# Substitutions in an Antibody Fv Against Cathepsin B

The target is cathepsin B from *Hexamita inflata*.

Target sequence: MKEYNEISYQDMPVNEMQQALVKGPITAVFNVYEDFMFYTGGIYEHVYGQLLDYHRAEVVGYDEEAGVEYWKIKLSFGPDFGEKGFVKIAKGQNECQIESYAISYDV

Starting binder, VH and VL, each numbered sequentially from its first residue: VH: QVQLVQSGSEVKKPGASVTVSCKASGYGSPGQIEHWVRQAPGQGLEWIGWIFALLGKKNYGQKFEDRVSMTRETSISTAYMELRSLRSDDTAVYYCLTFRRLPGGLNDYWGQGTLVTVSS VL: DIQMTQSPSTLSASVGDRVTITCRASQTVETELAWYQQKPGKAPNILIYKASRRRNGVPARFSGGGSGTEFTLTISGLQPDDFATYYCQQTYPEPDTFGQGTKVEIK

The predicted pose of the binder on its target:
Amino acid sequence: MKEYNEISYQDMPVNEMQQALVKGPITAVFNVYEDFMFYTGGIYEHVYGQLLDYHRAEVVGYDEEAGVEYWKIKLSFGPDFGEKGFVKIAKGQNECQIESYAISYDV
Amino acid sequence: QVQLVQSGSEVKKPGASVTVSCKASGYGSPGQIEHWVRQAPGQGLEWIGWIFALLGKKNYGQKFEDRVSMTRETSISTAYMELRSLRSDDTAVYYCLTFRRLPGGLNDYWGQGTLVTVSS
Amino acid sequence: DIQMTQSPSTLSASVGDRVTITCRASQTVETELAWYQQKPGKAPNILIYKASRRRNGVPARFSGGGSGTEFTLTISGLQPDDFATYYCQQTYPEPDTFGQGTKVEIK
């Protein structure tokens, strides 16, 4: 009988996160700043306010919009937060440390 | 379109307390954070503090920490700022303030201001 | 706490002038610096956040610069609508603080 394997990455390169997403969603921990709580849509990057907390989130994919790459994040704040419960966080610049503490599951 | 509507002006005596309310409309839930800022006549802006009720977090300016209390009634989207032990130099316009993080940038939204006059 | 010092306190200028307002922090605030404009009898309104980013709708003649402890707001080609009081604000670390303000007046 096989169990889940947890794979933890610290300072994971973007390409390793992308490869892990082929197998399914991954968990990340990111910095939640004041302006994140004001997010209503679009691609987020921190521009204002203080660090409030650290939050676990499910990274479900990545894409590009108008030449700006992003991670698609599902949060547990319910469907009224962000874009129907999802957030786009800028990809490739370790925005809010999103690319530092990712966890993926294998089998 | 976010709108913040504050309670009306107040006249108080030294030693009293005042509570200013700030009702938000057009403001998405959750994640509402309200800042409070004051401005004495002819003077600059002075930050008082903020409240983030969702996470139970508050931050007050050192000058106000022992005299201010901030609360929020989420069901009616209204924030409150109470200032106790009023002095004549607390005479000011008090503003509530919030933000929205729109696609492409940050926007601020201010209440209309509430004049609190402290005189004997 | 962090002291925010603006200079000059008052500035007289003519329409078309280029004006520069400075803001100095008593310790580094990195790029966590905002600029506000306030017209008489009105609430303030943010112009610049993250030291150099304009709020949507702010004319390109407004520009912000600097990092660490020294910041500038520059207005290139001053217009009649720009005669107002300007405040800097640091938003990190706690607590938030404003500069004392710079009044820009018609010469």

Every structure and every change in binding described here comes from computation; none was measured in the laboratory.

## 1. VH G31F

Q: What does VH G31F do to the binder's predicted affinity for the target?

A: Raises it, so F31 joins the parent sequence. Position 31 is in CDR-H1. G31 has no side chain to offer and only grazes target M37. F31 lies against target M37, F77 and F81, and VH L106 also gains contact with target F38. The likely reason is that a large aromatic ring suits this greasy, partly aromatic patch.

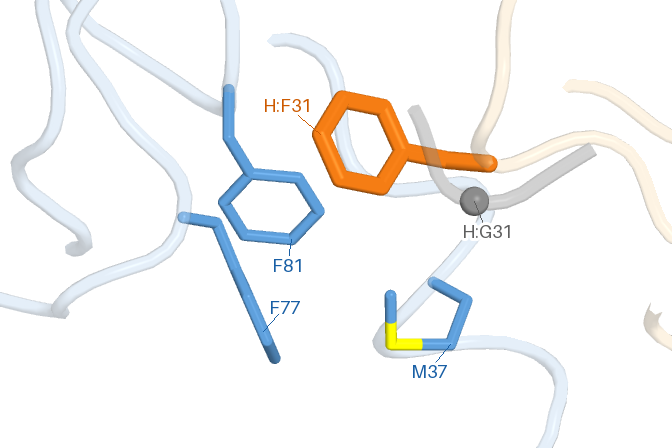
Close-up of VH G31F, with the old side chain in gray, the new one in orange and target residues M37, F77 and F81 in blue. Dashes in these pictures mark polar contacts in a single prediction; the description keeps to bonds found in a majority of the models.

## 2. VH F31Y / VL T91D

Q: I'd be much obliged if you could tell me whether VH F31Y / VL T91D improves the predicted affinity of this binder for the target.

A: No, predicted affinity drops, and the parent sequence stays as it was. In the parent, F31 covers target M37, F77 and F81. VL T91, in CDR-L3, touches target Y48 and makes a backbone hydrogen bond to Q50. Neither new side chain is placed reliably enough for its contacts to be read. Y31 adds a polar hydroxyl and D91 a negative charge, and either may suit its nonpolar neighbors poorly. The pair does not show which one does the harm.

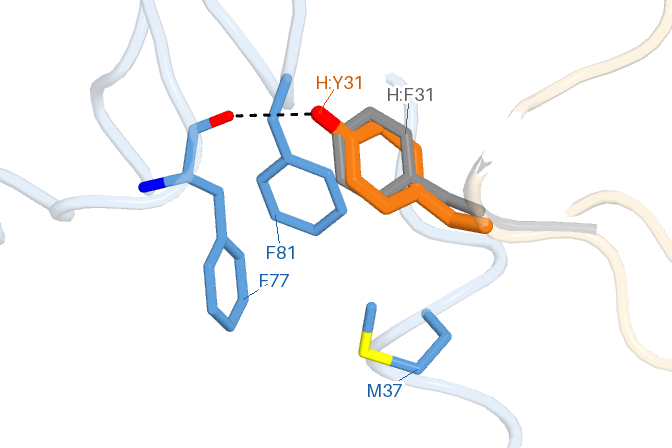
Close-up of VH F31Y, with target residues M37, F77 and F81.

## 3. VL K50Y

Q: Give a verdict on VL K50Y: tighter, looser, or same predicted binding?

A: Same, and the parent sequence is kept. K50, in CDR-L2, rests on target V47. Y50 keeps that contact and adds H46. Nearby, VL E32 gains a hydrogen bond to the backbone of target G49, while VL Y92 loses its contact with L51. These small gains and losses may simply offset one another. Tyrosine is tolerated here without a predicted benefit.

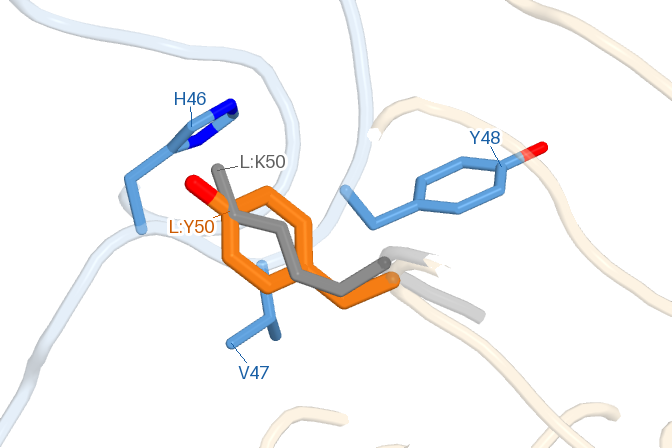
Close-up of VL K50Y, with target residues H46, V47 and Y48.

## 4. VH R101N

Q: Does VH R101N improve predicted binding to the target?

A: No, it's roughly neutral, and R101 stays in the parent sequence. This CDR-H3 arginine forms a salt bridge with target D35, bonds to the backbone of E45 and touches F38, Y39 and V47. N101 is shorter and uncharged. It gives up the salt bridge and the reach to Y39, V47 and E45, but bonds to the backbone of D35. The backbone hydrogen bonds with F38 and T40 survive, which may be why so large a loss of side-chain contact costs so little.

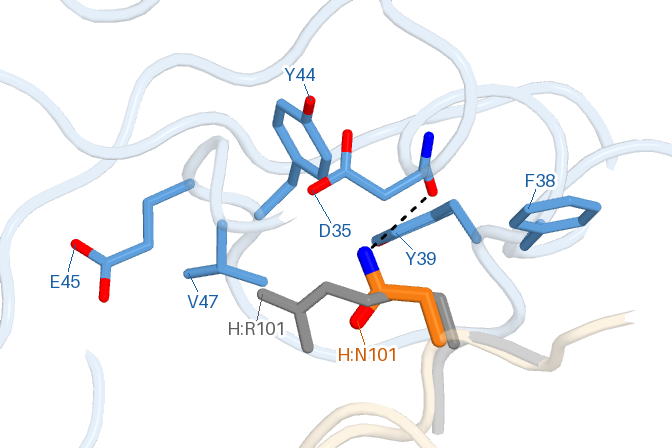
Close-up of VH R101N, with target residues D35, F38, Y39, Y44, E45 and V47.

## 5. VH H35Q / VH L106I

Q: Give me a call on VH H35Q / VH L106I: keep, cut, or indifferent?

A: Cut; predicted binding worsens by a wide margin. In the parent sequence, which stands, H35 in CDR-H1 hydrogen-bonds to target E34, and L106 in CDR-H3 sits against F38 and Y48. With both replaced, neither new residue has a dependable placement. Glutamine is polar but cannot carry histidine's positive charge, and isoleucine is as greasy as leucine but differently shaped. Which change matters more cannot be told from the pair.

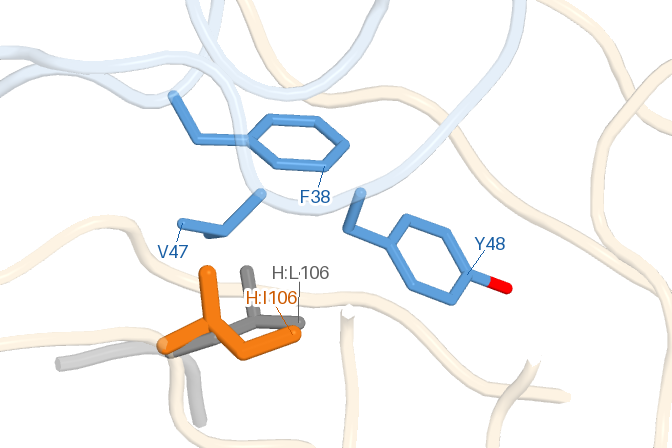
Close-up of VH L106I, with target residues F38, V47 and Y48.

## 6. VH P103N / VL T91L

Q: Briefly: VH P103N / VL T91L and predicted binding?

A: Improves it, and both residues enter the parent sequence. In CDR-H3, P103 lies on target G41 and G42; N103 instead forms a backbone-to-backbone hydrogen bond with G41. In CDR-L3, L91 touches Y48 and G49, though the backbone bond to Q50 is no longer seen. A larger nonpolar side chain plausibly suits the space beside Y48. Some contacts made by VH L106 and VL Y92 disappear, and the gain cannot be divided between the two substitutions.

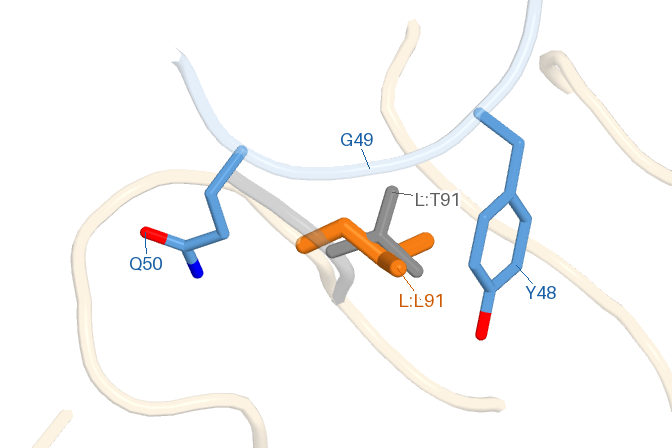
Close-up of VL T91L, with target residues Y48, G49 and Q50.

## 7. VH L54K

Q: What does VH L54K do to the binder's predicted affinity for the target?

A: Lowers it, so L54 remains in the parent sequence. Position 54 is in CDR-H2, and neither the leucine nor the lysine makes a steady contact with the target. The contacts therefore do not explain the loss. The substitution swaps a nonpolar side chain for a charged one, but how that weakens the predicted binding is left open.

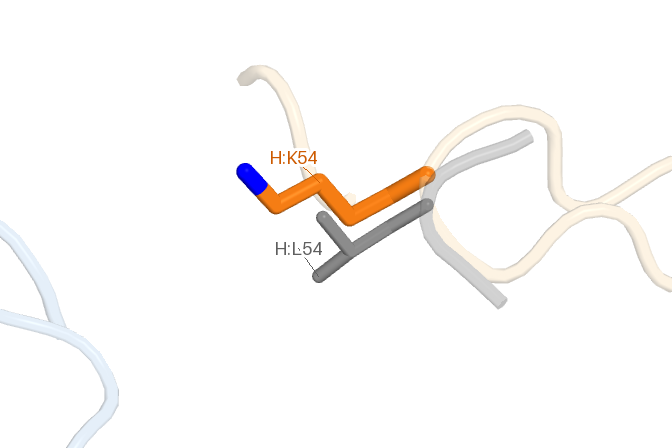
Close-up of VH L54K, where no target residue is close enough to be drawn.

## 8. VH R100W / VL K50L

Q: I'd be much obliged if you could tell me whether VH R100W / VL K50L improves the predicted affinity of this binder for the target.

A: No, predicted affinity drops steeply, and the parent sequence is unchanged. R100, in CDR-H3, makes only slight contact with target F38 and T40, while VL K50 rests on V47. Neither replacement settles into a trustworthy position. Both substitutions remove a positive charge, which may matter on a site containing the acidic residues E34, D35 and E45. The pair cannot assign the blame.

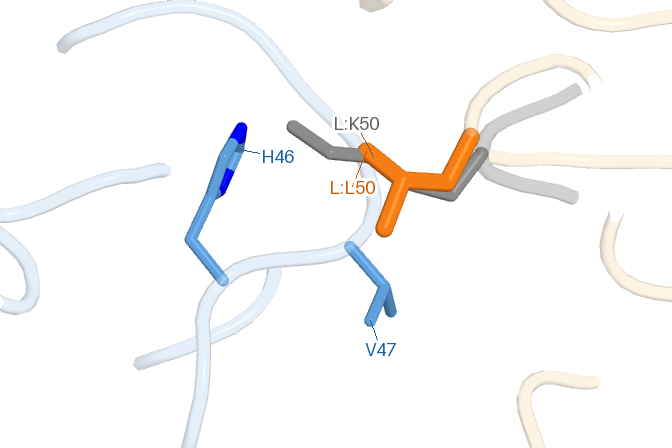
Close-up of VL K50L, with target residues H46 and V47.

## 9. VH P30K / VH R101N

Q: Give a verdict on VH P30K / VH R101N: tighter, looser, or same predicted binding?

A: Same, and the parent sequence carries on. In CDR-H1, neither P30 nor K30 holds a steady target contact. N101 loses the salt bridge to target D35 but keeps a hydrogen bond to it, along with one to the backbone of E45. Around it, N103 now touches G42 and bonds to the backbone of I43, and G104 pairs backbone to backbone with I43. These new contacts may compensate for the missing charge.

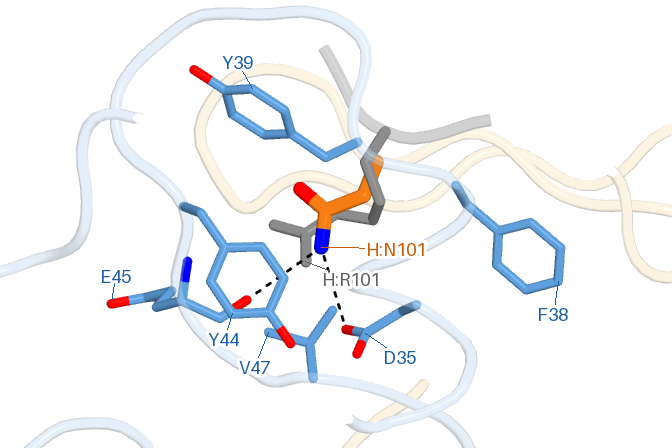
Close-up of VH R101N, with target residues D35, F38, Y39, Y44, E45 and V47.

## 10. VH F99M / VL Y92F

Q: Does VH F99M / VL Y92F improve predicted binding to the target?

A: No, it makes binding much worse, and both substitutions are dropped. F99, in CDR-H3, packs against target F38 and Y48. VL Y92, in CDR-L3, has no steady target contact in this parent. Neither M99 nor F92 is placed with confidence. Losing an aromatic ring between two aromatic target residues is a plausible cause, but this variant alone does not isolate it.

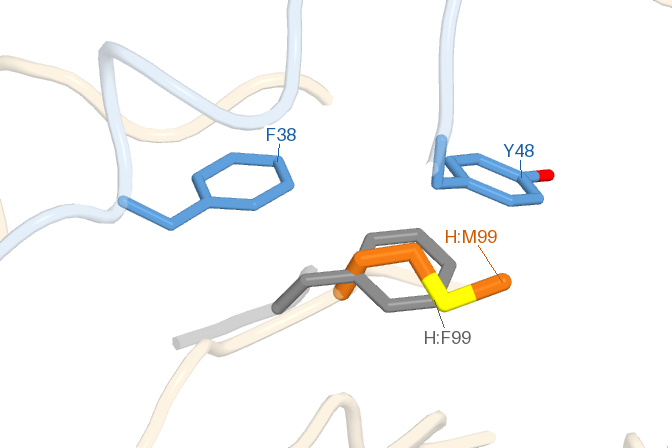
Close-up of VH F99M, with target residues F38 and Y48.

## 11. VL E94K

Q: Give me a call on VL E94K: keep, cut, or indifferent?

A: Keep; predicted binding improves, and K94 joins the parent sequence. E94, in CDR-L3, lies against target Q50. K94 keeps that contact and adds a hydrogen bond to the backbone of L51. On the heavy chain, W50 gains contact with Q50, including a hydrogen bond, and I33 reaches L52. Replacing a negative charge with a positive one probably also suits a site with several acidic residues.

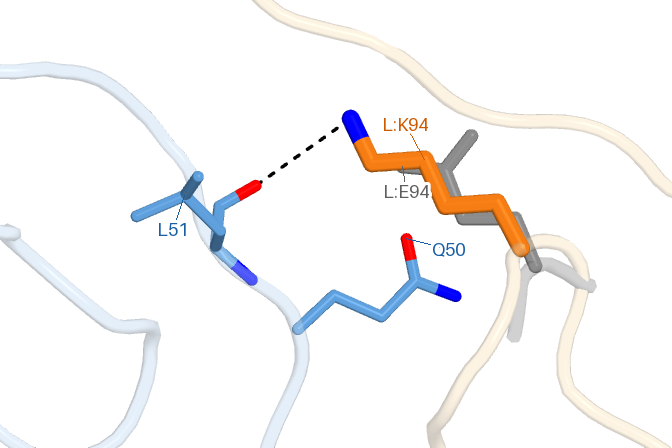
Close-up of VL E94K, with target residues Q50 and L51.

## 12. VH F31L

Q: Briefly: VH F31L and predicted binding?

A: Impairs it, so F31 stays in the parent sequence. F31 touches target F77 and F81, whereas L31 touches only F81. VH W50 also loses its contact with E34. Leucine is nonpolar but smaller and lacks a ring, so it probably covers this aromatic pair less well.

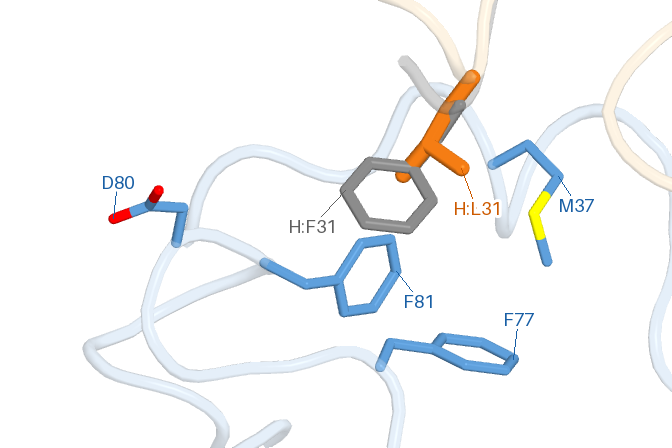
Close-up of VH F31L, with target residues M37, F77, D80 and F81.

## 13. VH R101N

Q: What does VH R101N do to the binder's predicted affinity for the target, now that the parent sequence carries VL K94?

A: Lowers it, and R101 is retained. The salt bridge to target D35 again gives way to a plain hydrogen bond, and the contact with V47 goes. N103 and G104 gain their bonds to I43, but VH W50 loses contact with E34 and Q50. The lost charge pairing and the weaker W50 contacts may together outweigh the gains. The same substitution was neutral in earlier parents, so its effect depends on its surroundings.

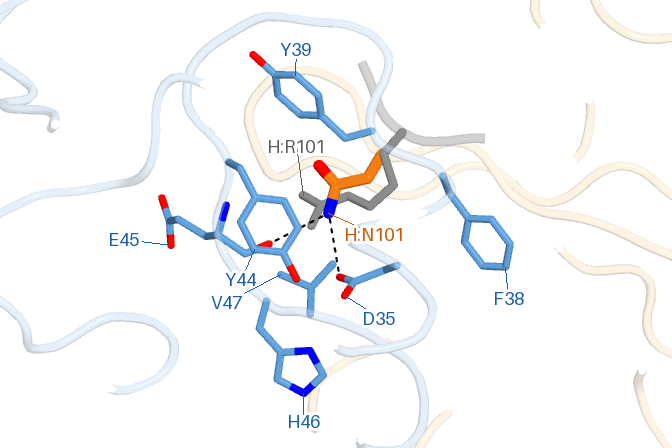
Close-up of VH R101N, with target residues D35, F38, Y39, Y44, E45, H46 and V47.

## 14. VH R100L

Q: I'd be much obliged if you could tell me whether VH R100L improves the predicted affinity of this binder for the target.

A: No, predicted affinity drops sharply, and R100 stays in the parent sequence. R100 brushes target F38 and T40; L100 brushes only F38. Nearby, R101 loses a backbone hydrogen bond with T40, L102 leaves G41, and VH W50 leaves Q50. These losses look modest beside the size of the drop. The missing positive charge near acidic target residues may contribute, but that remains a guess.

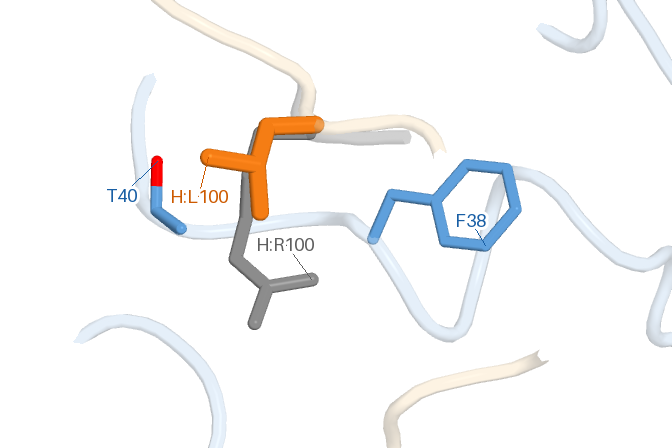
Close-up of VH R100L, with target residues F38 and T40.

## 15. VH F99M

Q: Give a verdict on VH F99M: tighter, looser, or same predicted binding?

A: Looser, by a large margin, and F99 is kept in the parent sequence. The substitution now stands alone, so the loss belongs to it. F99 packs on target F38 and Y48, while M99 has no reliable placement. Methionine is nonpolar but flexible and not aromatic, so it is probably a poor substitute for the ring between these two residues.

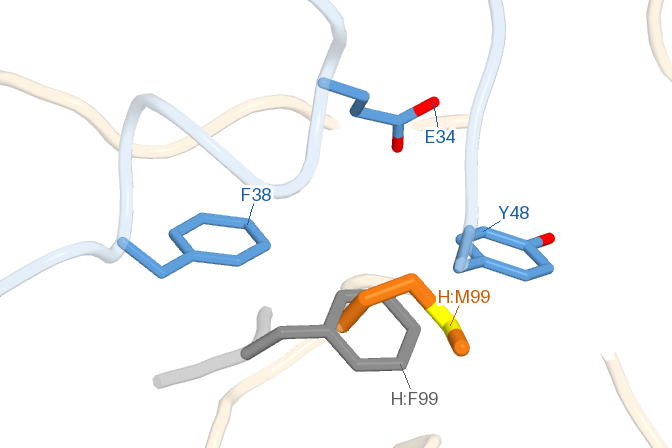
Close-up of VH F99M, with target residues E34, F38 and Y48.

## 16. VL K50R

Q: Does VL K50R improve predicted binding to the target?

A: No, it makes binding worse, and K50 remains. R50 preserves the positive charge and the contact with target V47, and even adds a hydrogen bond to the backbone of H46. Across the interface, however, VH W50 loses E34, N59 loses its hydrogen bond to Q50, and R101 loses a backbone bond with T40. The bulkier arginine may disturb the fit, though the contacts do not show how.

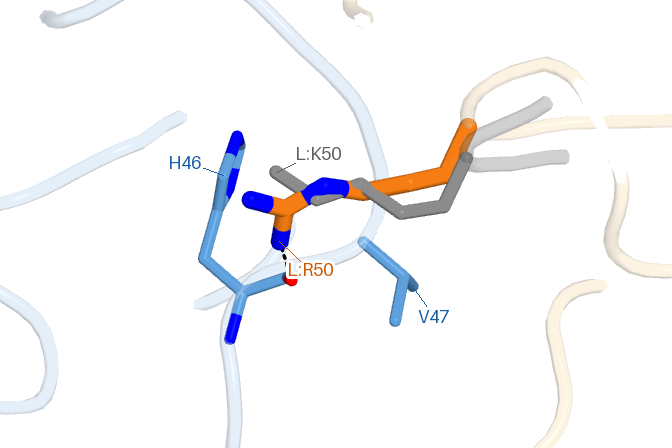
Close-up of VL K50R, with target residues H46 and V47.

## 17. VH R101N / VH L102Y

Q: Give me a call on VH R101N / VH L102Y: keep, cut, or indifferent?

A: Keep; predicted binding improves, and both enter the parent sequence. N101 hydrogen-bonds to target D35 and keeps the backbone bonds with F38 and T40. Y102, like L102, lies on G41. N103 and G104 bond to I43, but they did so with R101N alone, which was worse in this same parent. Tyrosine at 102 therefore makes the difference in this pairing, perhaps through its larger aromatic surface. Its effect beside R101 is untested.

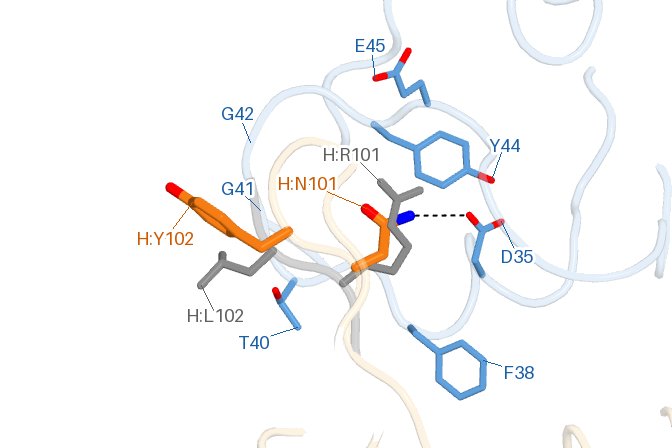
Close-up of VH R101N / VH L102Y, with target residues D35, F38, T40, G41, G42, Y44 and E45.

## 18. VH F52K / VH R100L

Q: Briefly: VH F52K / VH R100L and predicted binding?

A: Impairs it severely, and the parent sequence stands. F52, in CDR-H2, covers target M37 and L52; K52 barely reaches M37. A charged lysine is probably a poor match for that nonpolar pair. L100 still touches T40, as R100 does. Since R100L was strongly harmful alone in an earlier parent, the share due to F52K is uncertain.

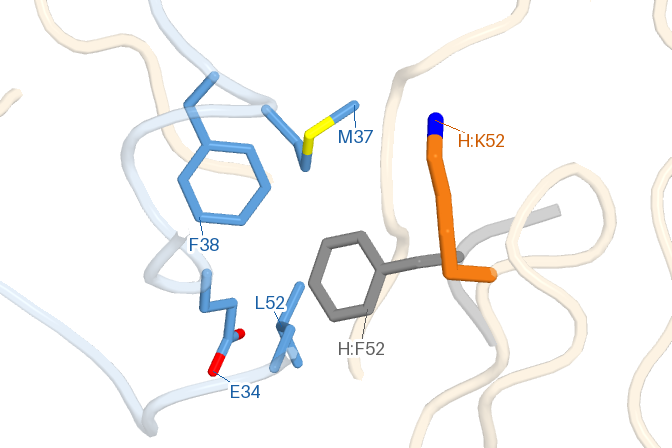
Close-up of VH F52K, with target residues E34, M37, F38 and L52.

## The Final Design

The best design is the parent sequence left by VH R101N / VH L102Y. It differs from the start by VH G31F, R101N, L102Y and P103N and by VL T91L and E94K, and its predicted binding is far better.

Final binder, VH and VL: VH: QVQLVQSGSEVKKPGASVTVSCKASGYGSPFQIEHWVRQAPGQGLEWIGWIFALLGKKNYGQKFEDRVSMTRETSISTAYMELRSLRSDDTAVYYCLTFRNYNGGLNDYWGQGTLVTVSS VL: DIQMTQSPSTLSASVGDRVTITCRASQTVETELAWYQQKPGKAPNILIYKASRRRNGVPARFSGGGSGTEFTLTISGLQPDDFATYYCQQLYPKPDTFGQGTKVEIK

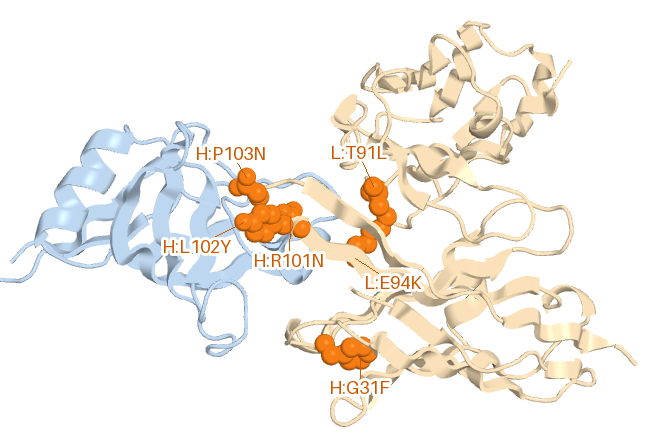
The whole final complex, with the target in pale blue, the binder in pale orange and the side chains that differ from the start as orange spheres.

## What This Target Wants From a Binder

The predictions favor a binder that fills the target's nonpolar patches with the right shapes. VH 99 is the clearest case: phenylalanine against target F38 and Y48, with methionine strongly disfavored. VH 31 favors phenylalanine over glycine or leucine, although the final model shows no steady contact there. VH F52 suits M37 and L52, and a charge there looks unwise, though lysine was tried only alongside a harmful change. VL 91 seems to prefer leucine to aspartate, but both were tested in pairs.

Along target residues 38 to 43, CDR-H3 works largely through backbone hydrogen bonds. Asparagine at VH 101 is favored with tyrosine at 102, but not reliably without it. Asparagine at 103 fits this pattern, although its own contribution was never isolated. VH R100 should stay: every variant that replaced it fared much worse, for reasons its few contacts do not explain.

On the light chain, lysine is favored over glutamate at 94, beside target Q50 and L51. Lysine at 50 is best left alone, since tyrosine brings no gain and arginine hurts. VH H35, facing E34, and VH L106 are also safer unchanged, because altering them together was very costly. Finally, distance from the target is no license to mutate: VH L54K weakened predicted binding without touching the target at all.